Side-chain requirements for a minibinder to the U11/U12 small nuclear ribonucleoprotein 25 kDa protein

The site on the U11/U12 small nuclear ribonucleoprotein 25 kDa protein poses a mixed chemical problem. Nonpolar side chains lie among acidic groups, on helices and on a loop whose backbone can form hydrogen bonds. A binder must cover the nonpolar surface without stranding the polar groups.

Target sequence: MVVQDPLLCDLPIQVTLEEVNSQIALEYGQAMTVCVCKMDGEVMPVVVVQNATVLDLKKAIQRYVQLRQEREGGIQHISWSYVWRTYYLTFVGEKLTEDRKKLRDYGIRNRDEVSFIKKLRQK

Starting binder sequence: MSKEEILEEAIRIFVIQFRAIKLYLEETLLRNGKESEYRKRLRELYEILRDFLEFVDEVRRSQ

The two are predicted to dock like this:
Amino acid sequence: MVVQDPLLCDLPIQVTLEEVNSQIALEYGQAMTVCVCKMDGEVMPVVVVQNATVLDLKKAIQRYVQLRQEREGGIQHISWSYVWRTYYLTFVGEKLTEDRKKLRDYGIRNRDEVSFIKKLRQK
Amino acid sequence: MSKEEILEEAIRIFVIQFRAIKLYLEETLLRNGKESEYRKRLRELYEILRDFLEFVDEVRRSQ
């Protein structure tokens, strides 16, 4: 059985300077990996600076998805405004509702898992 | 072969070598409990890749 670890994934042949700089920042302890779990069970290893806010994480998720789509040839137009109006990010049951609050202030550390949860409808 | 095709092929070859070296470091250092040394070598390897990609970008811009 092969254990999947986002940090064990090889760099793609279409590697970018942005991705390499992110890996360097990880190796110098200036960044951390947040494991963002999609609703389909896929885990996205998203890199952010150590003092990143929730907003920084949202932007990093958007960039990660954009790079994946460009690289894999799939074109899916995503309305990120719809996504963020429809879903919270959650960490161990706590909703990440404050865009300006740091991930570390929610207790999020390197390799921690963050998930999407659909917001309750209001009628 | 166009200039861009040559650069893309050079990147492909470089990344393949990068992957091979990284695997070698994992097998010889990380798996032997020398994590600190592995991390140092890994940083150096990524910095070499960064320098290479920066050079490629410079070549693209110089024309």

The 63-residue binder faces target residues 10–13 with its first helix and target residues 17–28 mainly with its second. All structures and all gains or losses in binding are computed, not measured. Each step is compared with the parent sequence, the best design up to that point. Residues belong to the binder unless labelled as the target's.

Step 1 combines I11→V, at a residue grazing target I13, with L42→A and L49→I, which replace side chains resting on target E27 and V20, respectively. With these substitutions, predicted binding weakens. No reliable pose emerges, so lost packing is only a possible cause.

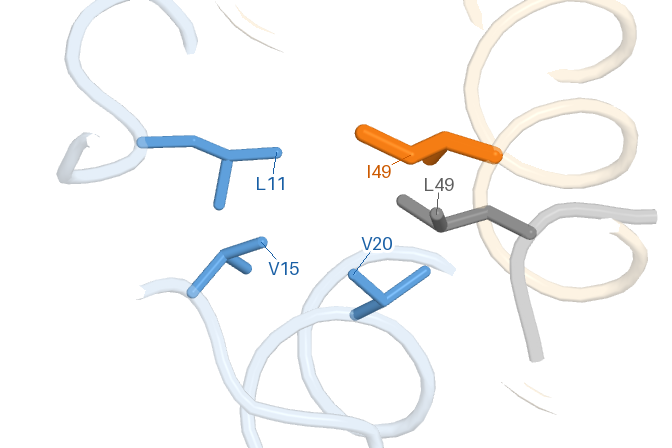
L49→I near target L11, V15 and V20, with old side chains gray, new ones orange and target residues blue. In every panel, a dashed line is a polar contact in that particular model; the text follows the consensus of the predictions, so the two can differ.

Step 2 introduces V15→A, L49→I and L53→E where the parent contacts target I13, V20 and L17, respectively. This variant may well bind far less tightly than the parent, according to the model. Its placement is uncertain, but a charge beside target L17 and less bulk against target I13 are plausible liabilities.

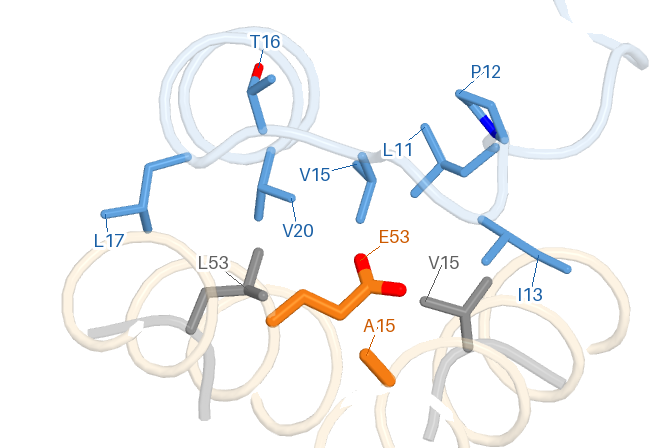
V15→A and L53→E near target I13, L17 and V20, with the variant overlaid on the parent's pose.

Step 3 makes V15→T, R19→N and Y46→L. V15 touches target I13, R19 meets target D10 and hydrogen-bonds to the target L11 backbone, and Y46 spans target L11, Q23, I24 and E27. The model expects binding to rise, and the variant becomes the parent. T15 adds target L11, N19 preserves the arginine's contacts, and L46 keeps target Q23 and I24. K22 gains hydrogen bonds to the backbone of target L7 and L8, suggesting that the smaller residues let the loop sit closer.

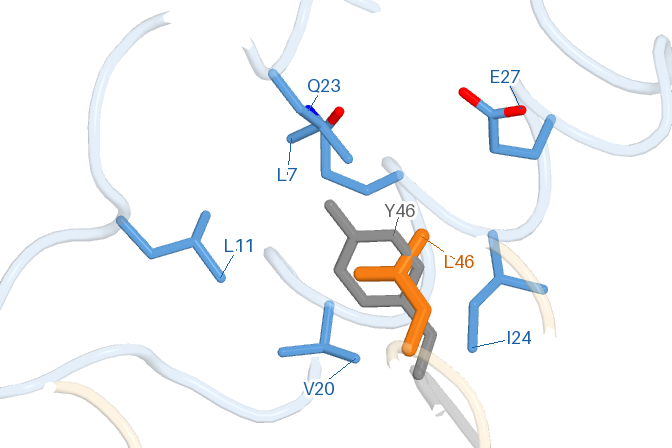
Y46→L near target L11, Q23, I24 and E27.

Step 4 alters the second helix with R39→Q, L42→F and R50→Y. R39 forms salt bridges with target D5 and E27, L42 touches target L7 and E27, and R50 lies on target L17 and I24. Together, these are a large predicted setback for binding. With no dependable pose, lost charge pairing cannot be distinguished from crowding by the rings.

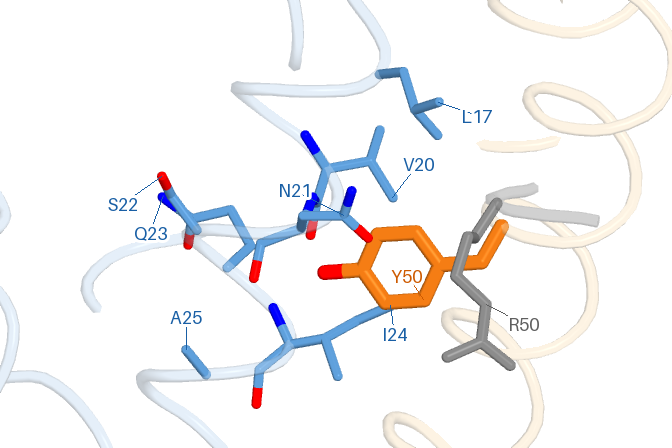
R50→Y near target L17 and I24, with the variant overlaid on the parent's pose.

Step 5 pairs L23→R, at a position without steady target contact, with E26→I, at a residue lying against target L8. Modelled binding surpasses that of the parent, and both substitutions are retained. R23 forms a salt bridge with target D10 and I26 meets target C9, although K22 loses its bond to target L7. Both changes make the binder less negative beside an acidic loop, which probably helps.

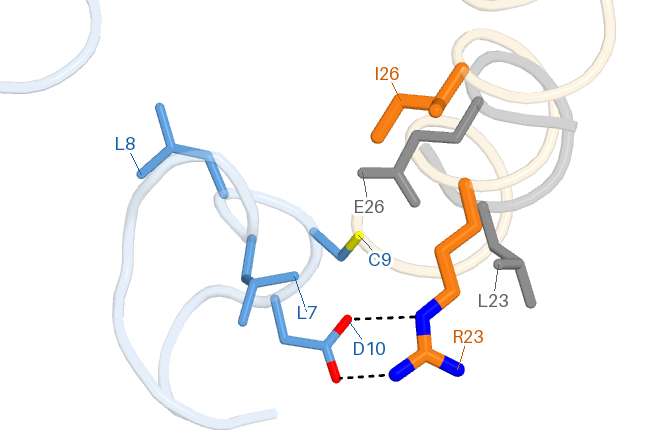
L23→R and E26→I near target L8, C9 and D10.

Step 6 applies K22→Q and L53→S. K22 now rests on target C9, and L53 on target L17 and V20. Computed binding comes out far weaker than for the parent. The pose moves, Q22 has no steady partner and S53 only brushes the leucine's former partners. Serine is probably too small and polar for that patch, though either substitution may contribute.

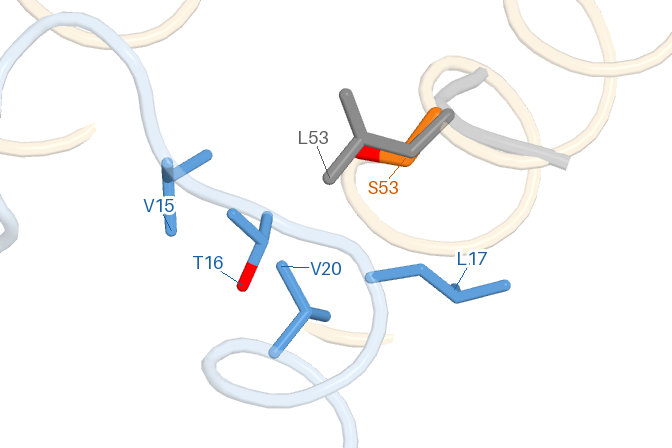
L53→S near target L17 and V20.

Step 7 makes N19→V and K22→L, replacing residues that contact target D10 and the target L11 backbone, and target C9, respectively. With this pair, predicted binding weakens sharply. The binder shifts, putting V19 on target I13 and V15 and leaving L22 unengaged. R12 and T15 lose packing on the loop, despite gains elsewhere. Valine's side chain cannot supply the hydrogen bond, which may have held the loop in register.

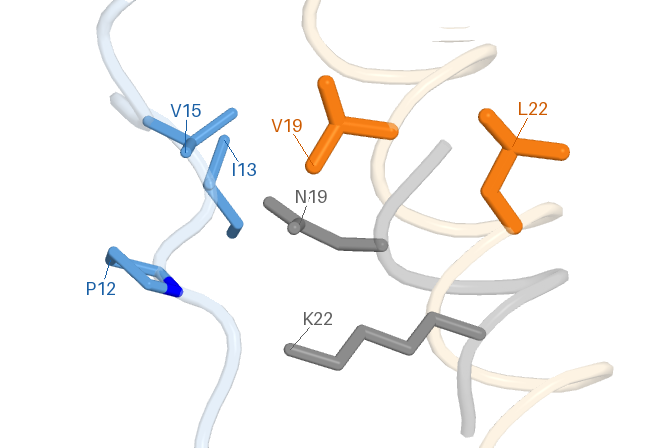
N19→V and K22→L near target P12, I13 and V15, with the parent overlaid on the new pose.

Step 8 combines E47→F, I48→E and E54→M. E47 hydrogen-bonds to target Y28, I48 has no steady partner and E54 touches target L17. The model suggests that this variant may well bind as tightly as the parent, which stays in place. F47 covers target I24 and Y28, E48 remains unengaged and M54 keeps target L17. New packing may offset the lost hydrogen bond.

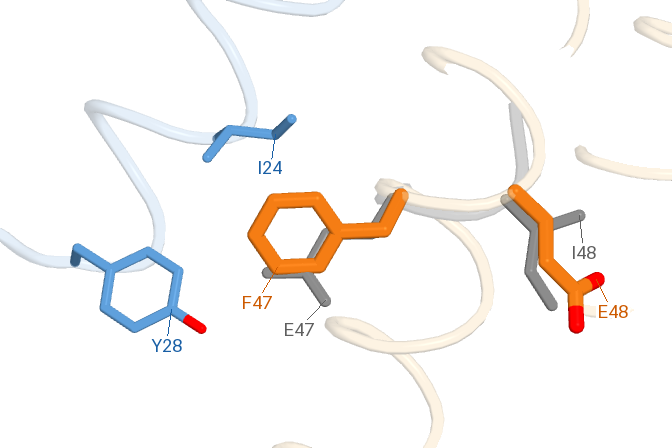
E47→F and I48→E near target I24 and Y28.

Step 9 introduces T15→W, N19→Y and L49→Y. T15 contacts target L11, I13 and V15 and bonds to the target I13 backbone. N19 has its usual loop contacts, and L49 touches target V20. The model expects binding to hold, and the parent is unchanged. W15 and Y19 both hydrogen-bond to the target L11 backbone, W15 covers target P12 and I13, and Y49 adds target L11 and V15. These gains may balance the loss of the R23 salt bridge.

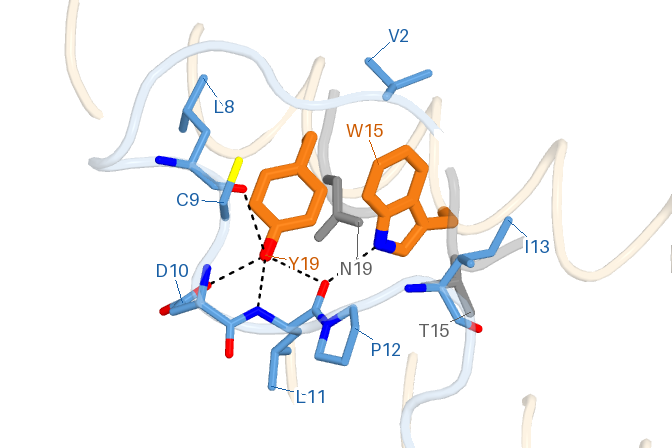
T15→W and N19→Y near target D10, L11, P12 and I13.

Step 10 makes F18→M, R43→Q and E47→R. F18 lies on target L11, R43 on target E27 and Y28, and E47 bonds to target Y28. The combination is a predicted setback for binding. Q43 and R47 preserve the earlier contacts, whereas M18 and T15 both lose target L11. Poorer coverage of that leucine is a likely cause.

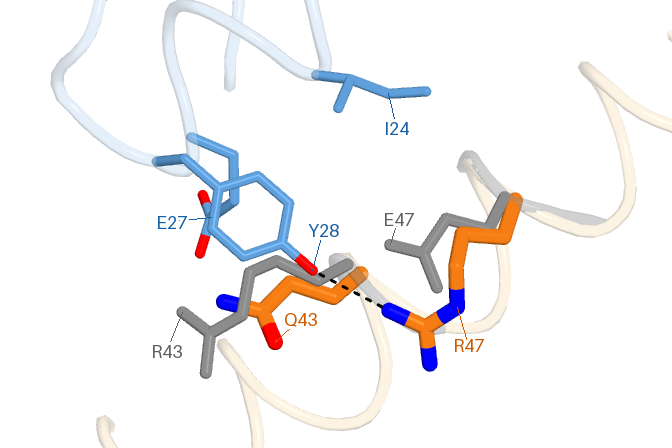
R43→Q and E47→R near target E27 and Y28.

Step 11 returns to the residues facing target C9, D10 and L11 with N19→K and K22→Y. Modelled binding trails that of the parent by a wide margin. K19 keeps the backbone hydrogen bond and Y22 reaches target L8, but R12 and T15 lose packing on the loop. The bond alone is evidently insufficient when neighbouring contacts loosen.

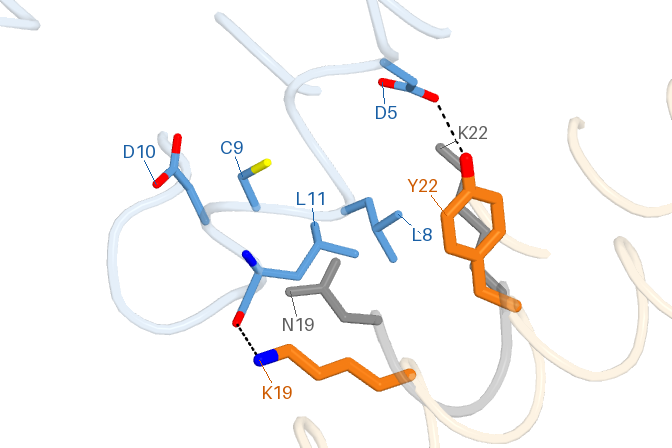
N19→K and K22→Y near target L8, C9, D10 and L11.

Step 12 restores starting residues through N19→R and R23→L, at positions engaging target D10 and the target L11 backbone. Computed binding comes out weaker than for the parent. R19 now touches target I13 instead, L23 has no steady contact and T15 loses target L11. The missing salt bridge and hydrogen bond could both contribute.

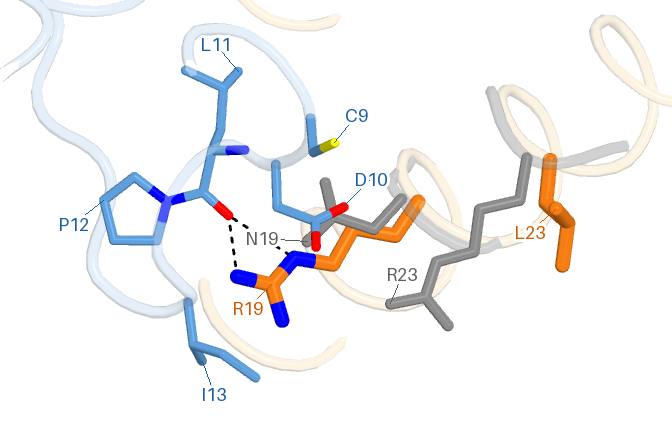
N19→R and R23→L near target D10, L11 and I13.

Step 13 combines R23→N, R39→K and L46→W. The arginines pair with target D10 and E27, respectively, and L46 contacts target Q23 and I24. With these substitutions, predicted binding weakens greatly. W46 adds target L11 and V20, but N23 scarcely reaches target D10 and K39 has no steady partner. The extra packing apparently cannot replace the salt bridges, and the large ring may itself interfere.

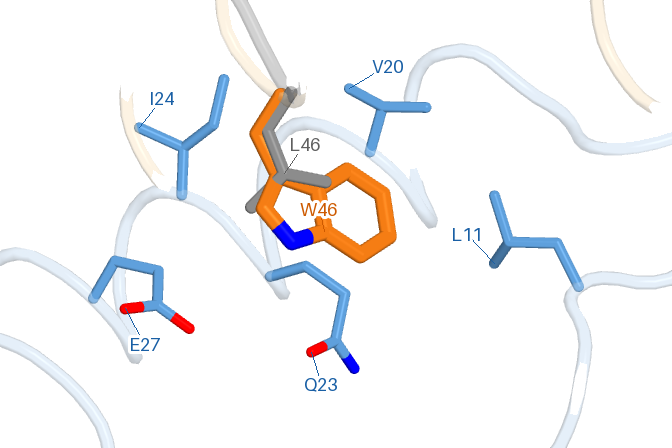
L46→W near target L11, V20, Q23 and I24.

Step 14 applies I11→L, T15→V and K22→W. I11 skims target I13, Q14 and V15, T15 packs and hydrogen-bonds along the loop, and K22 touches target C9. In the model, this variant may well bind as tightly as the parent, and it is not adopted. L11 grazes target I13, V15 retains only target I13, and W22 reaches target L11. Tryptophan may compensate for the threonine's lost contacts, so lysine is not essential at position 22.

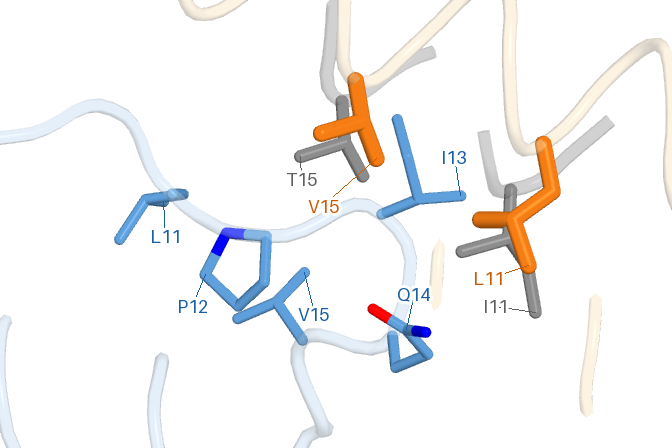
I11→L and T15→V near target L11, I13 and Q14.

Step 15 pairs K22→Q, beside target C9, with R43→E, beside target E27 and Y28. The model expects binding to fall steeply. It finds no convincing pose, but repulsion between E43 and target E27 is plausible. K22→Q also features in the large drop at step 6.

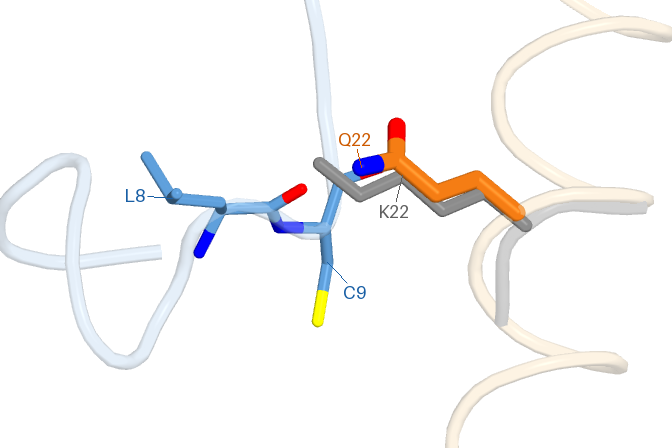
K22→Q near target L8 and C9, with the variant overlaid on the parent's pose.

Step 16 makes R12→Q, at a residue touching target I13, and L46→R, over target Q23 and I24. The pair is a severe predicted setback for binding. Q12 keeps target I13 and adds target Q14. R46 retains the leucine's contacts and pairs with target E27, which R39 and L42 lose. It may simply displace an existing salt bridge while putting charge near nonpolar surface.

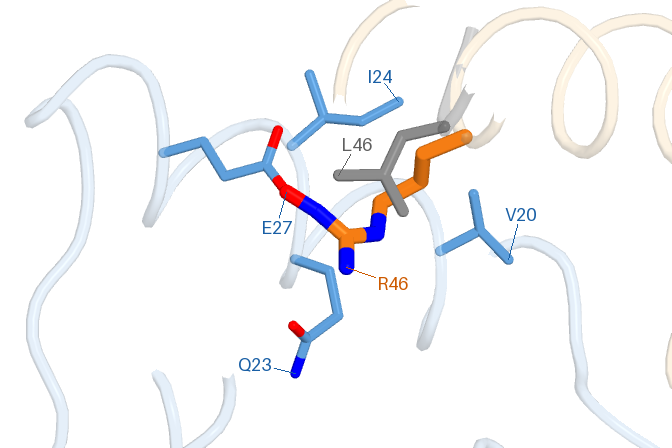
L46→R near target Q23, I24 and E27.

Step 17 combines E8→R, A10→G and E47→F. E8 makes a backbone hydrogen bond with target Q14, A10 has no steady contact and E47 bonds to target Y28. Modelled binding surpasses that of the parent, and all three are carried forward. R8 keeps the bond and adds packing on target Q14, G10 stays unengaged, F47 covers target I24 and Y28, and R43 pairs with target E27. Added packing and fewer acidic residues may both help. Since E47→F also appears in the neutral step 8, its effect cannot be separated from that of its companions.

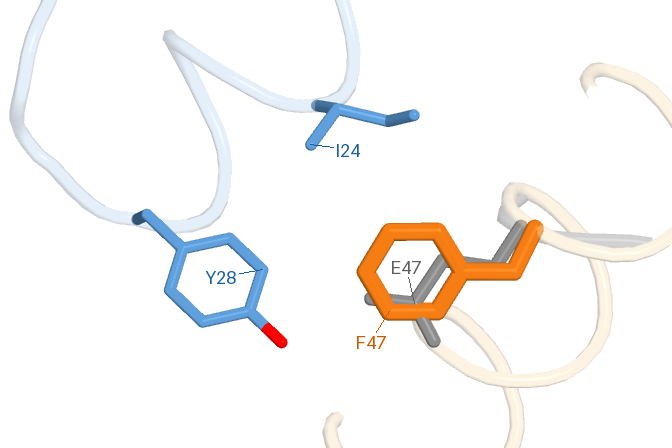
E47→F near target I24 and Y28.

Step 18 introduces R8→G, R39→N and L46→K where the parent engages target Q14, target E27, and target Q23 and I24, respectively. Computed binding comes out far weaker than for the parent. No pose is trustworthy, though losing the R39 salt bridge and placing a charge at position 46 echo earlier declines.

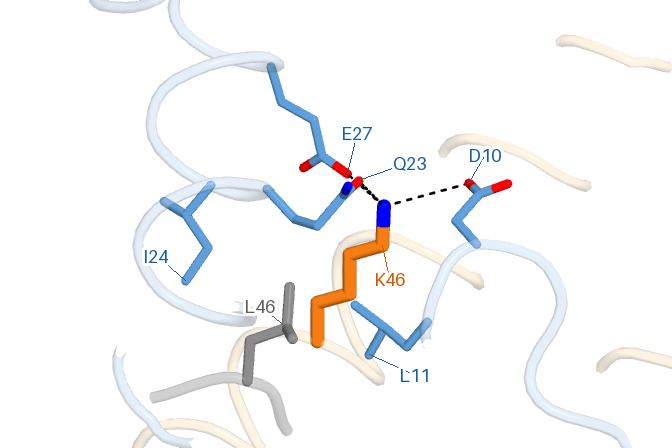
L46→K near target Q23, I24 and E27, with the variant overlaid on the parent's pose.

Step 19 makes F18→R and L53→N, replacing the side chains on target L11 and on target L17 and V20. With these substitutions, predicted binding weakens drastically. The complex cannot be placed reliably, but polar groups are probably poor partners for these nonpolar residues.

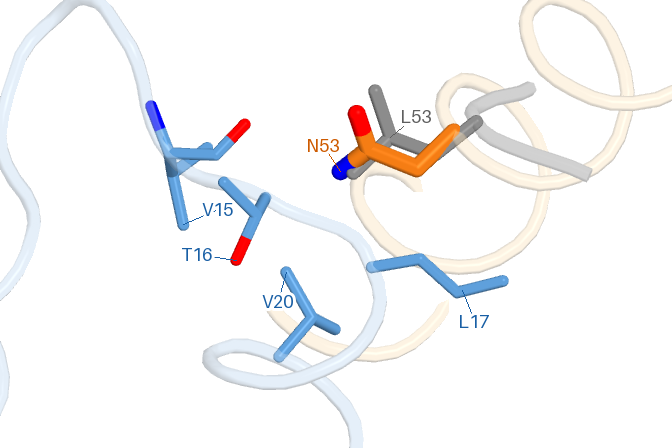
L53→N near target L17 and V20, with the variant overlaid on the parent's pose.

The best design is that of step 17, with a confidently modelled interface and far better predicted binding than the start. It carries E8→R, A10→G, V15→T, R19→N, L23→R, E26→I, Y46→L and E47→F.

Final binder sequence: MSKEEILREGIRIFTIQFNAIKRYLIETLLRNGKESEYRKRLRELLFILRDFLEFVDEVRRSQ

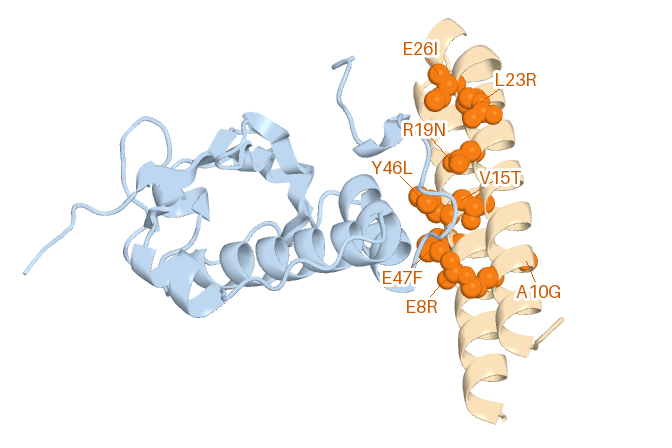
The final complex, with the target pale blue, the binder pale orange and side chains that differ from the start as orange spheres.

Because every step changes several residues, individual preferences remain inferences. The predictions favor a nonpolar core flanked by charge pairs. F18 covers target L11, L46 covers target Q23 and I24, L49 meets target V20, and L53 covers target L17 and V20, with F47 extending the packing to target Y28. Arginines at positions 23, 39 and 43 complement target D10 and E27. Along the loop, T15, N19 and K22 supply hydrogen bonds to the target backbone, although aromatic residues are tolerated there in some combinations, and R8 engages target Q14. The predictions disfavor polar residues at position 53, loss of the ring at 18, positive charge at 46, an acid at 43 and replacement of R39, as well as changes at 19 and 22 that loosen packing on target L11 and I13.